Mutating an antibody Fv against Rpo11

The target is DNA-directed RNA polymerase subunit Rpo11 from Thermoplasmata: MMEGKVLKEKAKELETEVDEKNETILNTLKERLLRYESVSYVECSKEHPLLSRPRIYVRVNEGKPRDIVVKALRDLQKEFKSFREQIEKKK

The starting Fv, numbered sequentially along each chain: VH: EVKLEESGGGLVQPGGSMKLSCVASGITFSRYLMSWVRQSPEKGLEWVAEIQSKANNYATHYAASVKGRFTISRDDSKSSVYLQMNNLRPEDTGIYYCTTESSTYHELAYWGQGTSLTVSS VL: DIVLTQSPASLAVSLGQRATISCRASESVKLFINNLLNWFQQRPGQPPKLLIYAASNLASGVPARFSGSGSGTDFSLNIHPMEEDDTAMYFCQQSLEVPLTFGGGTKLEIK

All structures and outcomes here are a model's predictions, unverified by experiment.

How would binding shift if the binder took on VH p.Ala55Tyr, VL p.Phe32Met and VL p.Leu36Met? It would likely weaken greatly, and the model cannot settle on a binding position. Originally, VH Ala55 hydrogen-bonds through its backbone to target Arg35, VL Phe32 covers a patch including target Val18, Val69 and Leu73, and VL Leu36 touches target Val70. Crowding or lost aromatic contact could be responsible, but the mutations cannot be separated.

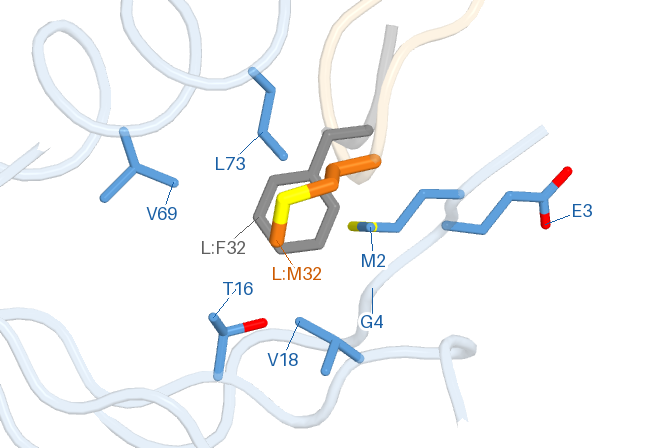
VL p.Phe32Met near target Val18, Val69 and Leu73, with the old side chain gray, the new one orange and target residues blue. Each close-up shows one of several predicted models, with close polar atoms joined by dashes; the description keeps to bonds found in a majority of the models.

Say we engineer in VL p.Ser95Leu: gain, loss or no real change? A predicted gain. In CDR-L3, serine only grazes target Arg74, whereas leucine rests against it and adds a backbone hydrogen bond. Its larger, nonpolar side chain plausibly suits arginine's hydrocarbon stem. This variant becomes the parent sequence.

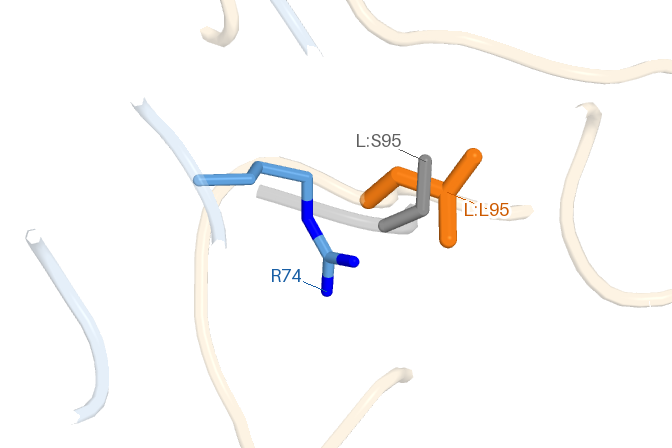
VL p.Ser95Leu beside target Arg74.

In what direction, if any, would VH p.Tyr105Arg move binding? It is expected to stay put. This CDR-H3 position trades contact with target Ile68 and Lys71 for Asp67, while VH Glu101 switches its salt bridge from Lys71 to Arg74. The exchanges may cancel out, and tyrosine stays.

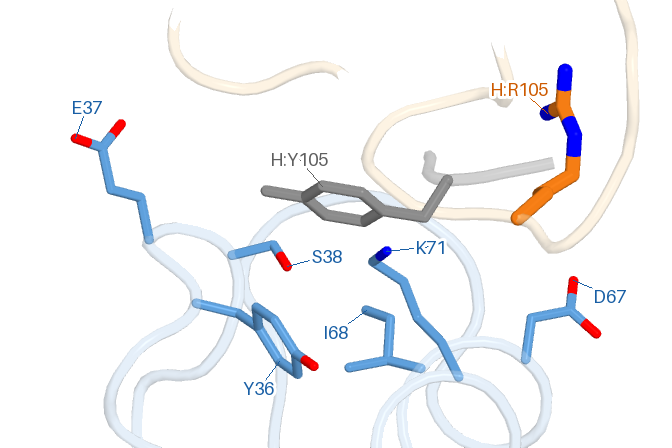
VH p.Tyr105Arg with target Asp67, Ile68 and Lys71.

Is binding stronger or weaker with VH p.His106Phe, VH p.Leu108Asp and VL p.Asn34Met? Stronger, the model predicts. VH Phe106 still hydrogen-bonds to target Asp67, using its backbone, and extends histidine's contact to Val70 and Lys71. VL Met34 gives up a hydrogen bond to target Arg66 but lies against it and Val70. VH 108 makes no lasting contact either way. Nonpolar coverage around Val70 may explain the gain, though no mutation is tested alone. All three join the parent sequence.

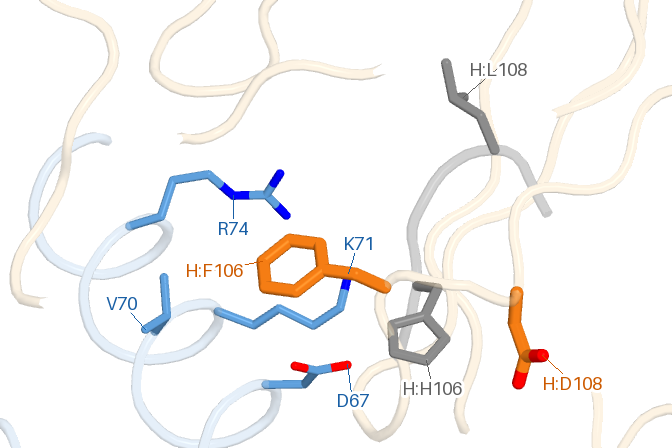
VH p.His106Phe and p.Leu108Asp, with target Asp67, Val70, Lys71 and Arg74.

How would binding respond to VH p.Gln52Asn? It would probably not shift. Both amides hydrogen-bond to target Asp75 from CDR-H2, so the shorter one apparently reaches well enough. The parent sequence keeps glutamine.

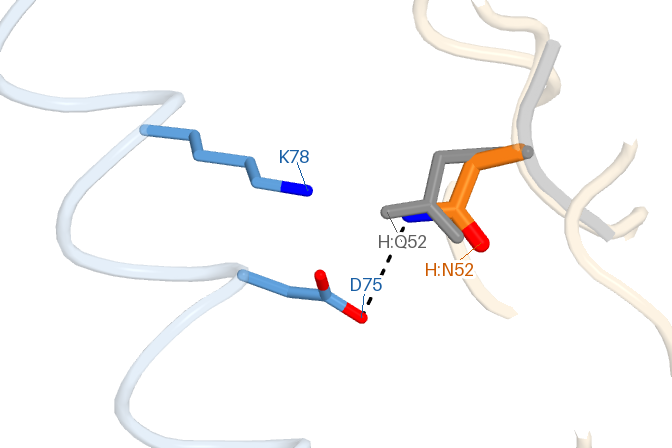
VH p.Gln52Asn near target Asp75 and Lys78.

Say we introduce VH p.Thr104Lys, VH p.Tyr105Phe and VL p.Ile33Thr: gain, loss or neither? No real change is predicted. VH Lys104 adds a salt bridge to target Glu62 and keeps the backbone bond to Lys64, while VH Phe105 touches Gly63 and Lys64 as tyrosine does. VL Thr33 still hydrogen-bonds to target Arg66 but loses isoleucine's contact with Gly4 and Val6, perhaps offsetting the new charge pair. None is kept.

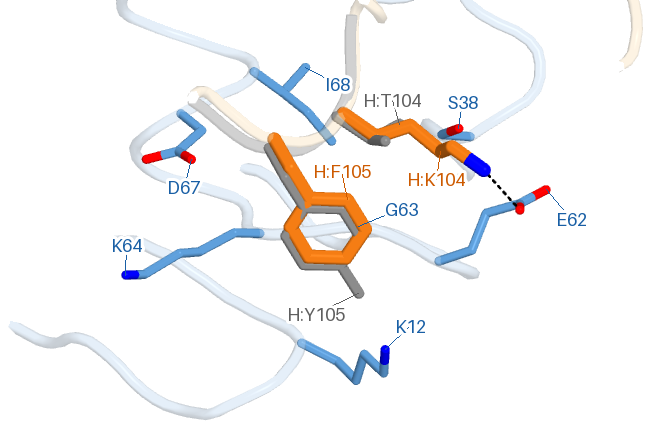
VH p.Thr104Lys and p.Tyr105Phe with target Glu62, Gly63 and Lys64.

Which way would VL p.Leu31Ile move binding? Neither way, by prediction. This CDR-L1 residue keeps target Leu73 and Arg74 and swaps Val70 for Met1, while VL Phe32 picks up Val70. Nonpolar coverage seems preserved, and leucine remains.

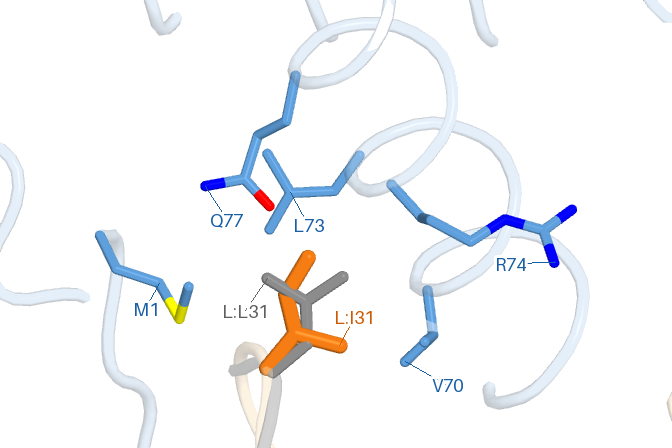
VL p.Leu31Ile among target Met1, Val70, Leu73 and Arg74.

Stronger or weaker with VH p.Arg31Leu, VH p.Asn56Gln and VL p.Tyr53Ala? Neither; computed binding is about equal. VH Leu31 forfeits salt bridges to target Glu37 and Glu62. VH Gln56 keeps asparagine's hydrogen bond to target Tyr36 but drops those to Arg32 and Asp75. VL 53, in the framework, loses only a faint touch on target Lys64. Those polar bonds may be dispensable, or offset by a new salt bridge from VH Glu107 to Lys64. The parent sequence stands.

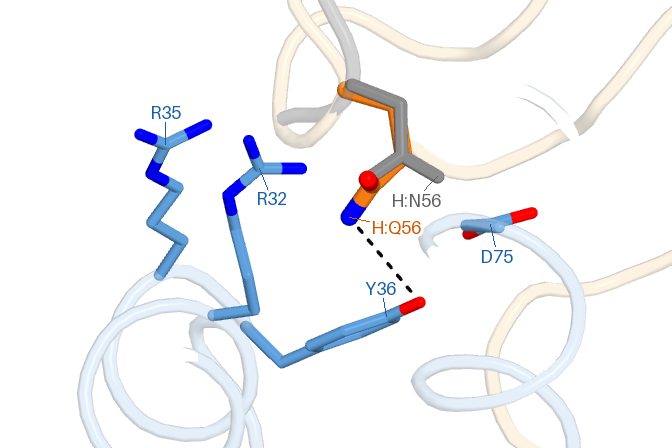
VH p.Asn56Gln near target Arg32, Arg35, Tyr36 and Asp75.

What would happen to binding with VL p.Leu36Tyr? It would likely weaken greatly, with no reliable placement on the target. Leucine sits against target Val70, where a bulky ring with a polar hydroxyl may not fit. This single mutation shows that the position is sensitive, and leucine stays.

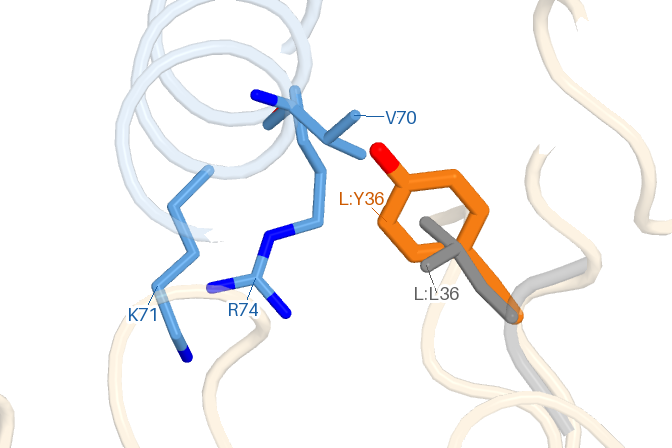
VL p.Leu36Tyr laid onto the earlier design's pose, with target Val70, Lys71 and Arg74.

Say we add VH p.Asn57Glu: gain, loss or no real change? No real change is expected. Asparagine only brushes target Arg35, while glutamate forms a salt bridge with it. Pulling both charges from water may cost what their pairing yields. The mutation is not kept.

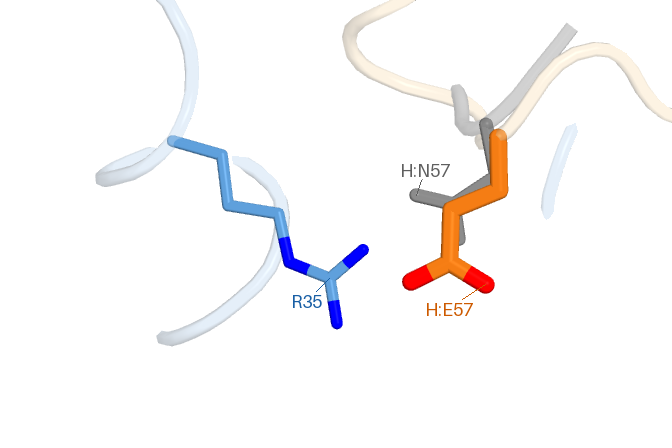
VH p.Asn57Glu beside target Arg35.

In what direction would VL p.Leu31Met move binding? It probably stays level. Methionine retains leucine's contacts with target Val70, Leu73 and Arg74 and also reaches Met1. As with isoleucine, a similarly sized nonpolar side chain seems sufficient. The parent sequence is unchanged.

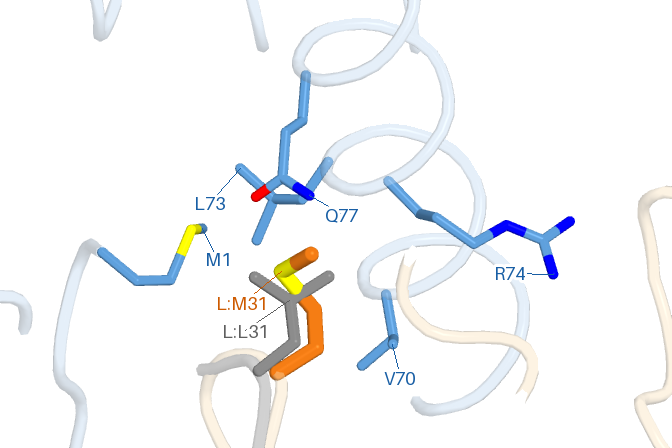
VL p.Leu31Met among target Met1, Val70, Leu73 and Arg74.

Which word fits binding with VH p.Asn56Leu, VL p.Leu31Gly and VL p.Tyr53Phe: stronger or weaker? Much weaker, by prediction, and the binder shifts position. VH Leu56 merely rests on target Tyr36, without asparagine's hydrogen bonds. VL Gly31 has no side chain to cover target Val70, Leu73 and Arg74, and VL Phe53 makes no lasting contact. Either of the first two losses could matter, since the tolerated substitutions there preserve side-chain character. All three are dropped.

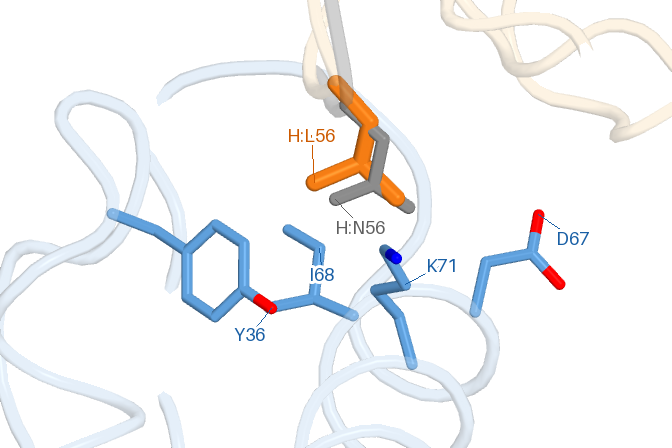
VH p.Asn56Leu, with the old binder laid onto the new pose, and target Tyr36, Asp67, Ile68 and Lys71.

How would binding shift with VL p.Leu96Trp? Probably hardly at all. Leucine skims target Arg74, whereas tryptophan lies against Gln77 and hydrogen-bonds to it through the backbone. Losses elsewhere, including VH Asn56's bond to target Tyr36, may balance this. Leucine is retained.

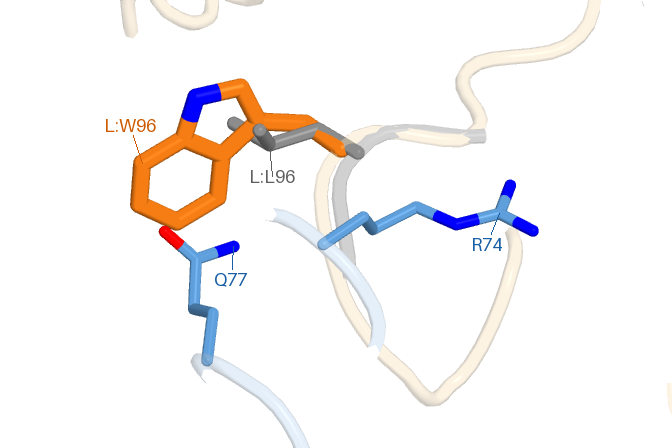
VL p.Leu96Trp near target Arg74 and Gln77.

Say we make VH p.Glu107His: gain, loss or neither? Neither, in the model. Glutamate has only a glancing contact with target Asp67 and histidine has no lasting one, so little seems at stake. The parent sequence stays.

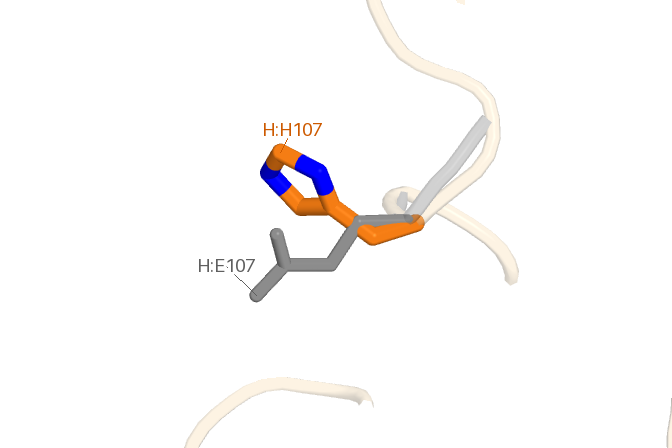
VH p.Glu107His, with no target residue close enough to be drawn.

Which way would VH p.Glu50Trp, VH p.Glu107Tyr and VL p.Leu95Trp move binding? Sharply downward, by prediction, with no dependable binding position. Tryptophan cannot reproduce VH Glu50's salt bridge to target Lys78. The other large rings replace VL Leu95, whose backbone bonds to target Arg74, and the peripheral VH Glu107. Lost charge pairing or crowding are plausible causes, but neither is isolated, and the variant is discarded.

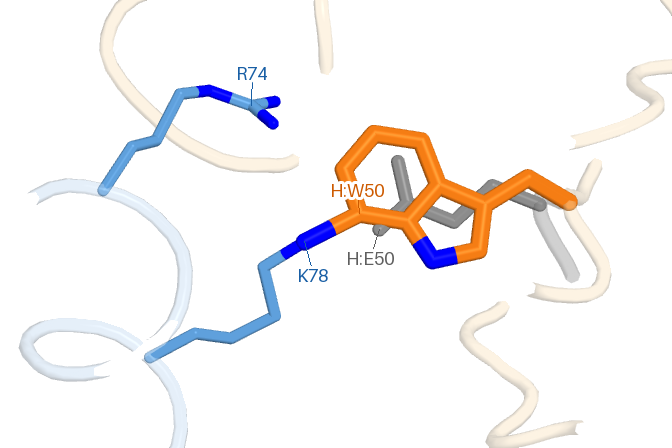
VH p.Glu50Trp near target Arg74 and Lys78.

The best design carries VH p.His106Phe, VH p.Leu108Asp, VL p.Asn34Met and VL p.Ser95Leu. It is predicted to bind far better than the start, with moderate confidence in its interface: VH: EVKLEESGGGLVQPGGSMKLSCVASGITFSRYLMSWVRQSPEKGLEWVAEIQSKANNYATHYAASVKGRFTISRDDSKSSVYLQMNNLRPEDTGIYYCTTESSTYFEDAYWGQGTSLTVSS VL: DIVLTQSPASLAVSLGQRATISCRASESVKLFIMNLLNWFQQRPGQPPKLLIYAASNLASGVPARFSGSGSGTDFSLNIHPMEEDDTAMYFCQQLLEVPLTFGGGTKLEIK

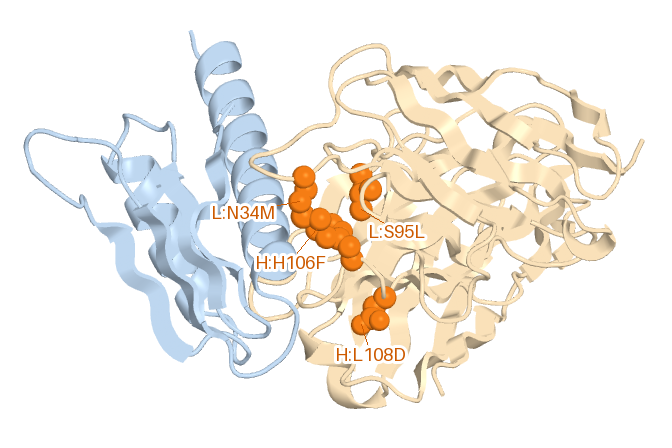
The final complex, with the target pale blue, the binder pale orange and side chains differing from the start as orange spheres.

What does this target want from a binder? The predictions favor nonpolar coverage of its helix from Arg66 to Arg74, especially around Val70. That means a medium-sized nonpolar residue at VL 31, leucine at VL 36 and VL 95, and, as a set, VH Phe106 and VL Met34. VL Phe32 and Ile33 extend the coverage onto neighboring target strands.

Around that core, the favored design pairs VH Glu50 with target Lys78 and VH Glu101 with Lys71 and Arg74, and keeps amides at VH 52 and 56 near target Asp75. Extra salt bridges at VH 57 or 104 bring no predicted gain in the variants tried. The predictions argue against tyrosine at VL 36 and, less specifically, against combinations that put large rings at close contacts or strip away both nonpolar contact and hydrogen bonds.